A surface of exposed β-strands poses a chemical problem for a helical binder: it must cover nonpolar side chains without stranding the polar groups among them away from water. Here that surface, flanked by a loop and a helix, belonged to the protein GrpE of Stenotrophomonas maltophilia.

Target sequence: MNHEHPDIESQQSAADAAAAAGVNDEVERLRAELDQVKADVLRERADLENQRKRVARDIEQARKFANEKLLGELLPVFDSLDAGLKAAGDDAHPLREGLELTYRQLLKVAGDNGLVLLDPTGQPFNPEHHQAISQVPTPGAAPGSVVTVFQKGYLLNERLLRPALVVVAAD

Starting minibinder, 88 residues: SERELIRRAIRSLLRRARRLIRRFRRIPKDEDTRRMRRRFREYLRIFRRLIRRAMELDGGPDDPEIQPLMVEAFQALKEMERLVDERQ

Predicted structure:
Amino acid sequence: MNHEHPDIESQQSAADAAAAAGVNDEVERLRAELDQVKADVLRERADLENQRKRVARDIEQARKFANEKLLGELLPVFDSLDAGLKAAGDDAHPLREGLELTYRQLLKVAGDNGLVLLDPTGQPFNPEHHQAISQVPTPGAAPGSVVTVFQKGYLLNERLLRPALVVVAAD
Amino acid sequence: SERELIRRAIRSLLRRARRLIRRFRRIPKDEDTRRMRRRFREYLRIFRRLIRRAMELDGGPDDPEIQPLMVEAFQALKEMERLVDERQ
């Protein structure tokens, strides 16, 4: 019998190494699966938080503009009150004073709900808020300034409901 | 003067209307354009009536009778412009 035959201990060490390699492969596969699950959970948590932030923004926008249609339909009422006060002149009269108080109170209520008056006489023309009927040579006025306002404009918070309708001083 | 301001604004609107009328005359007269051509002519009649009334008044820009005439005339002009612009 020659001791050149494979060592029984060397064959057992190879089998033990093969078994350990199989266990290590299973452990690495399970770790990879666990890491994927953890990544998926983190991704889902981030997605949910982004959705919650979007919903919160949508609710805020809905509140800011809930009254847009109503306030927009009130603009002719503001126009009529303004015209009525101009027609009544500056004379102290109980009816005129009552009308002016009513107008101021209505503007206060609308303003508390985000309505902003645009009455830009003497200000630079702003194409984001103003619409020019015409440009007219106007001695004494800065070129590009609003000379007169034919129709007042309104914002709801940051949204333009109606531009101010103006005449602009020509160069 | 405030009266002169109104006159100059009216002249500006009339110049814009003349340009729109020239563009309108170039639109084909067929069934596809029949409704828009009727609408344009209707707004043109409204515009002319409102401008004539504004020219008859003696007030300035803050006059409560002139102010709505100028606003409505401008709105009629914008509708005429929209109708013509849809055909380009």

At the start, the binder's helix 1 lay against target residues I133, V136, V147, T148 and F150. Its helix 3 covered Q131, I133, F150, Q151 and L165, and the loop before that helix reached A83, A87, T148 and F150. All structures were computed, and each substitution's effect was inferred from a prediction rather than measured.

## Round 1: L13W/P61I

Predicted affinity fell sharply with L13W/P61I. The binder's L13, in helix 1, had rested against target I133, and its loop residue P61 against T148 and F150. The variant could not be placed reliably, so there were no new contacts to read. Tryptophan may have been too bulky, or the loop may have needed proline's rigidity.

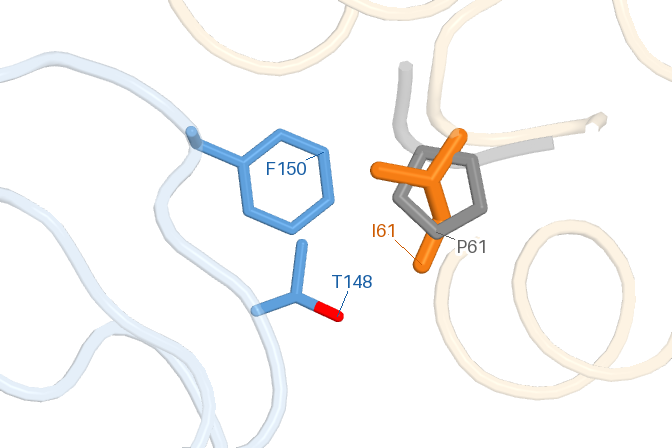
P61I is shown near target T148 and F150, with the old side chain gray, the new one orange and target residues blue. In every panel, a dashed line is a polar contact in that particular model; the text goes by what most predictions agree on, which may be fewer bonds.

## Round 2: R8M/R16A/P61Q

R8M/R16A/P61Q was predicted to impair binding severely. In binder helix 1, R8 had touched target V136 and hydrogen-bonded to the P137 backbone, while R16 had only grazed A132 and I133. Methionine could not supply that hydrogen bond, and the loop again lost its proline. With no dependable binding arrangement, the cause stayed unresolved.

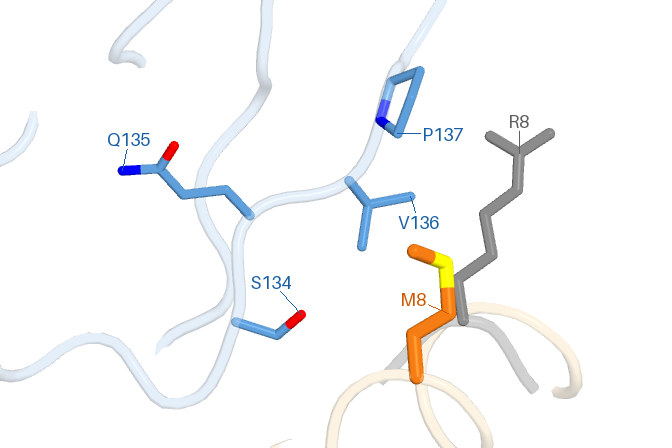
R8M is shown beside target S134, Q135, V136 and P137.

## Round 3: I66F/M70F

The helix 3 pair I66F/M70F left predicted affinity about the same. Binder F70 kept methionine's contact with target F150 and added I133, while F66 merely brushed F150, where I66 had made no lasting contact. However, binder L13 lost I133, and L5 lost V136 and T148. The added rings seemed to redistribute contact without improving the fit.

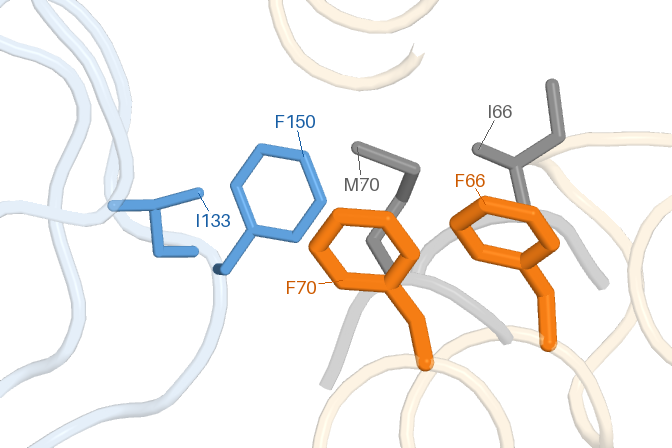
M70F and I66F appear with target I133 and F150.

## Round 4: R8Q/P61H/F74L

With R8Q/P61H/F74L, predicted affinity decreased greatly, leaving the starting design as the running best. The binder's F74, in helix 3, had covered target Q131, I133 and L165, a patch that leucine might span less well. No trustworthy complex emerged to test that idea. Every variant lacking P61 had now fared this way, which suggested a role for the proline, although it was never changed alone.

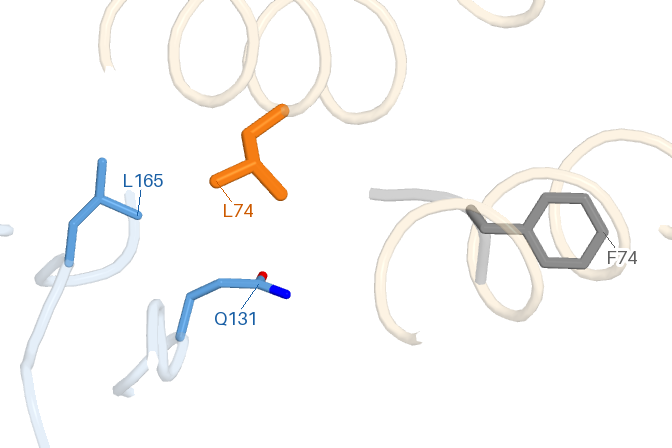
F74L is shown near target Q131 and L165, with the old binder laid onto the new pose.

## Round 5: R8Q/A9I/L44R

R8Q/A9I/L44R was predicted to improve binding and became the running best. In binder helix 1, A9 had scarcely reached target S134 and V136, whereas I9 met S134, F150 and V167. Q8 retained target V136 but gave up the P137 hydrogen bond, and position 44, in helix 2, stayed off the interface. Binder K78 also gained a hydrogen bond to target Q131. Burial of nonpolar surface by isoleucine was a plausible explanation, though this round did not isolate it.

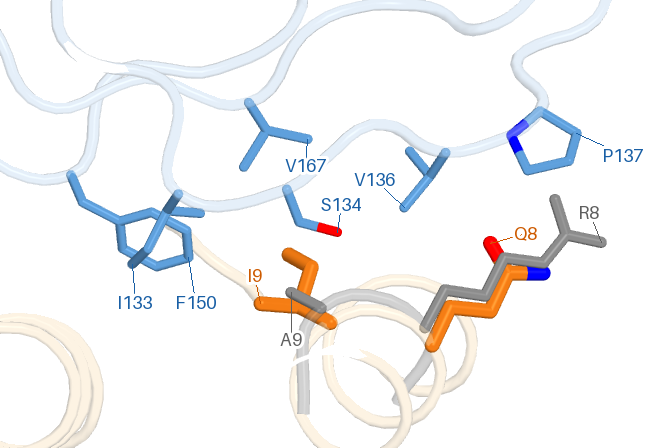
A9I and R8Q are shown among target S134, V136, P137, F150 and V167.

## Round 6: V71L/F74W/K78L

Predicted affinity hardly moved after V71L/F74W/K78L in helix 3. Binder L71 kept target Q151 but lost valine's contacts with F150 and L165. W74 held I133 and L165 but not Q131, and L78 could not make lysine's hydrogen bond to Q131. That bond therefore appeared dispensable, and extra nonpolar bulk brought no net benefit, so the set was not kept.

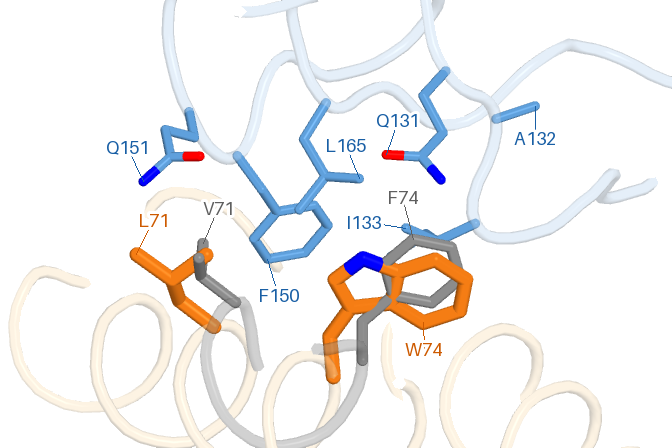
F74W and V71L appear with target Q131, I133, F150, Q151 and L165.

## Round 7: Q8R/L20A/I21V

A slight decrease in predicted affinity followed Q8R/L20A/I21V, all in helix 1. Binder R8 kept target V136 and recovered its hydrogen bond to the P137 backbone, while positions 20 and 21 had no stable target contact before or after. The contacts did not explain the decline. Smaller side chains may have loosened the binder's own core.

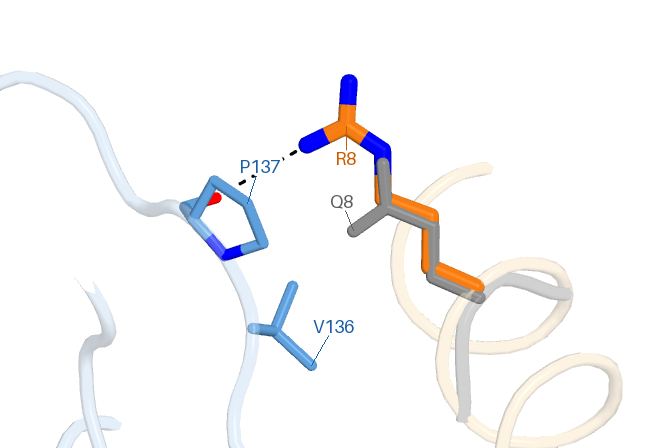
Q8R is shown beside target V136 and P137.

## Round 8: R35E/E56S

Predicted affinity rose with R35E/E56S, and both substitutions were carried forward. Neither helix 2 position engaged the target in either form, and no contacts changed elsewhere, so the interface offered no explanation. An indirect effect on the binder's charge distribution or fold was possible.

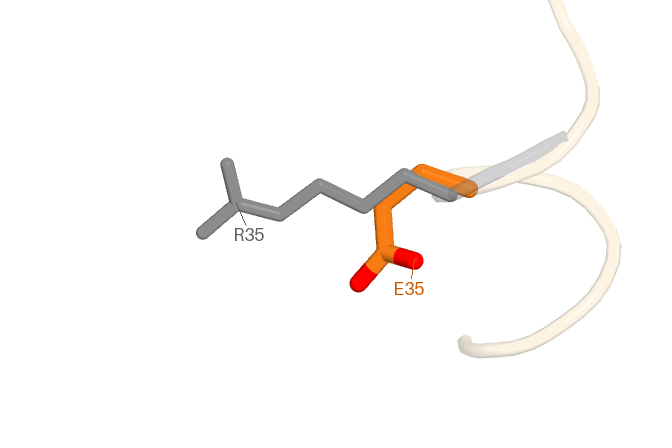
R35E is shown with no target residue close enough to draw.

## Round 9: I6M

The single helix 1 substitution I6M increased predicted affinity and joined the running best. Both side chains lay against target F150, and binder Q8's apparently intermittent contact with target V136 registered again. Methionine is unbranched and flexible, and its polarizable sulfur suits aromatic rings, so it may have fitted F150 more closely.

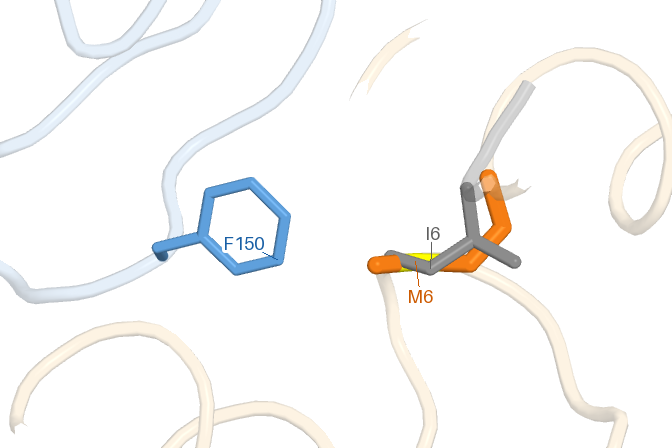
I6M appears next to target F150.

## Round 10: I9V

I9V made little difference to predicted affinity, and isoleucine was retained. In the running best, binder I9 touched target F150 and V167; valine kept V167 and exchanged F150 for V136. Binder S12 also gained a hydrogen bond to target S134. A somewhat smaller branched side chain evidently sufficed here.

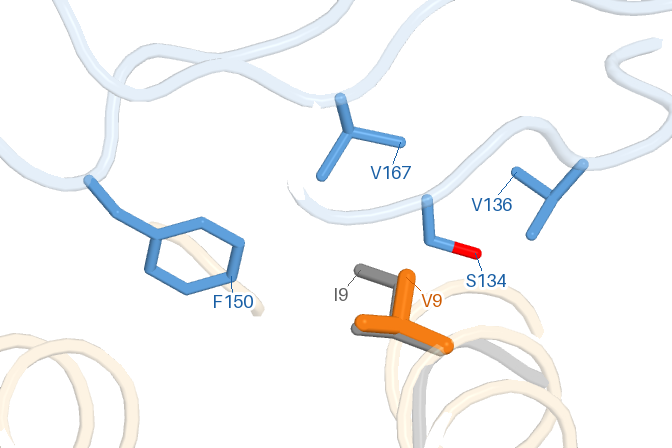
I9V is shown among target S134, V136, F150 and V167.

## Round 11: I9A

On its own, I9A caused a large fall in predicted affinity. Alanine still touched target F150 but no longer reached V167, and binder Q67 lost both its F150 contact and its hydrogen bond to the target's V149 backbone. Since isoleucine and valine both reached V167, position 9 probably needed enough bulk to fill that space. This supported A9I as a contributor in round 5.

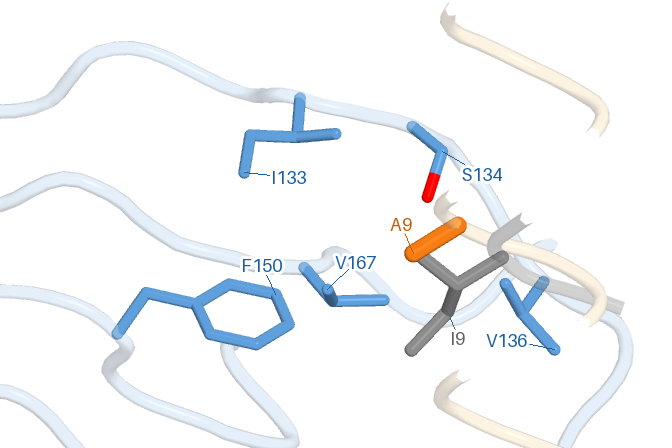
I9A appears with target I133, S134, V136, F150 and V167.

## Round 12: Q8E/I9V/D30E

Q8E/I9V/D30E was predicted to impair binding greatly. Binder E8 still met target V136, V9 touched I133, S134, F150 and V167, and loop position 30 remained out of contact. Binder P61, however, left target T148 and F150. Because I9V alone had been tolerated, suspicion fell on the other substitutions or the combination. A carboxylate beside nonpolar V136 could be costly to strip of water.

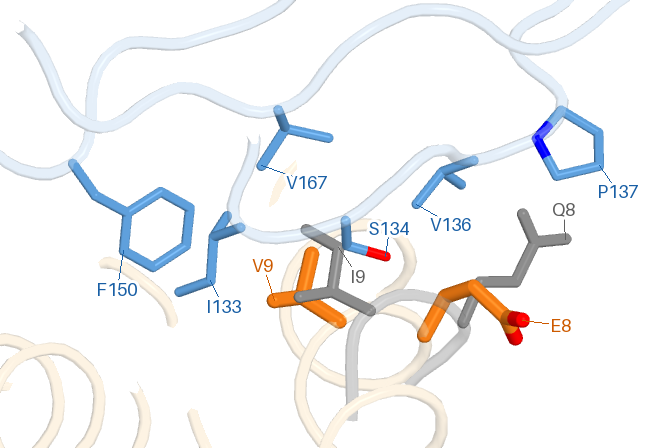
I9V and Q8E are shown with target I133, S134, V136, F150 and V167.

## Round 13: Q67R

Predicted affinity decreased with Q67R in helix 3. Arginine preserved glutamine's hydrogen bond to the target's V149 backbone and its contact with F150, but brought a positive charge against target K86. Binder M6 also lost F150, and V71 lost L165. Repulsion between like charges may have disturbed the surrounding fit.

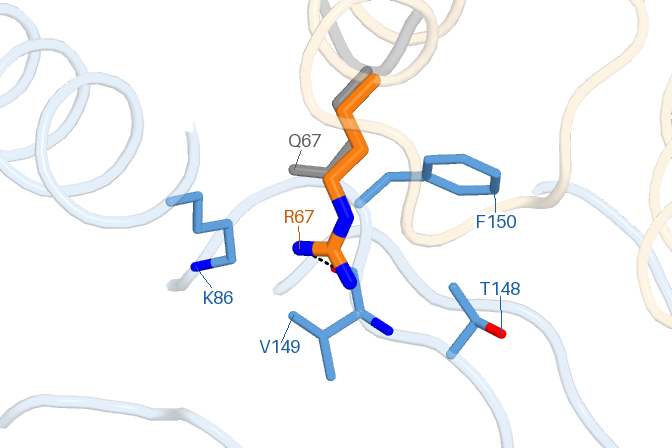
Q67R is shown near target K86, T148, V149 and F150.

## Round 14: L13M/D62H/P64Y

L13M/D62H/P64Y lowered predicted affinity. Binder M13 touched target I133 as leucine had. In the binder's loop, H62 lost aspartate's hydrogen bond to target T148, and Y64 only skimmed A83 and A87, whereas proline had sat against K86 and A87. The loop substitutions seemed the likelier cause, though neither was tested alone.

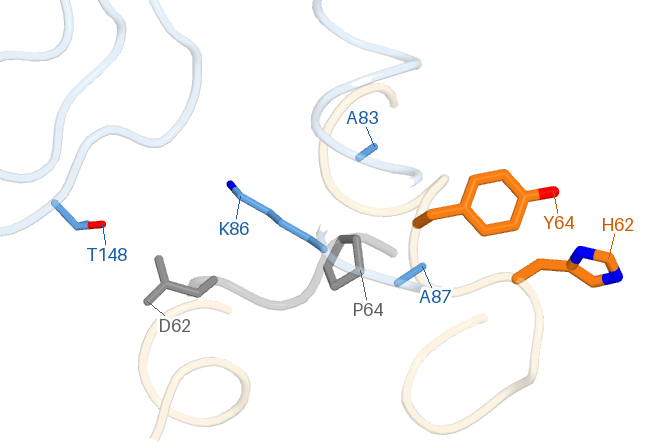
P64Y and D62H appear with target A83, K86, A87 and T148.

## Round 15: Q75R

After Q75R in helix 3, predicted affinity was essentially unchanged. Glutamine had made no consistent target contact; arginine approached the like charge of target R162, and binder K78 lost contact with Q131. Water may have screened the charges at this peripheral position. The substitution was not adopted.

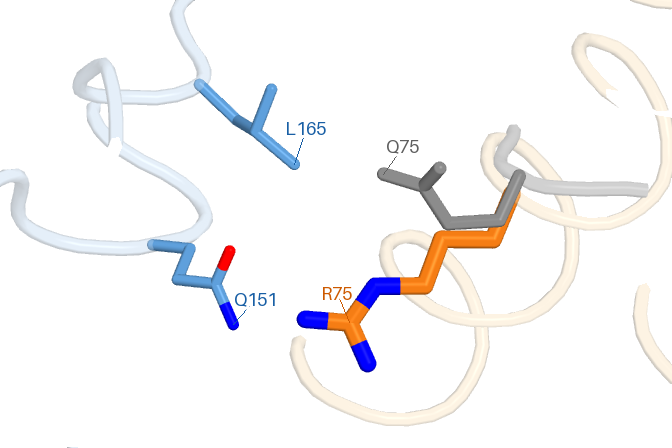
Q75R is shown with target Q151 and L165.

## The overall best design

The best design came from round 9 and carried I6M/Q8/A9I-region changes together with three in helix 2, in full I6M/R8Q/A9I/R35E/L44R/E56S. Its predicted binding was far better than the start's, although the interface was modelled with only moderate confidence.

Final sequence: SERELMRQIIRSLLRRARRLIRRFRRIPKDEDTREMRRRFREYRRIFRRLIRRAMSLDGGPDDPEIQPLMVEAFQALKEMERLVDERQ

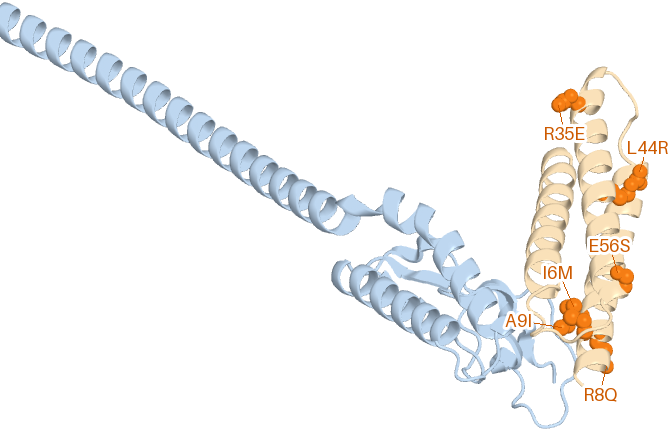
The final complex is shown with the target pale blue, the binder pale orange and side chains that differ from the start as orange spheres.

The predictions favored nonpolar coverage centered on target F150. On the binder, that meant methionine over isoleucine at position 6, and isoleucine or valine at position 9 to reach target V167. Binder L5 covered V136, L13 covered I133, and M70, V71 and F74 spread over F150, I133 and L165, where larger replacements gave no net gain.

They also favored neutral glutamine at binder position 67, bonded to the target's V149 backbone, and accepted it at position 8. The binder's P61, D62 and P64 were best left intact, judging only from combined substitutions, while the benefit of R35E/E56S remained unexplained. The choices to avoid were alanine at position 9, a positive charge at position 67 beside target K86 and, less certainly, a negative charge at position 8 beside target V136.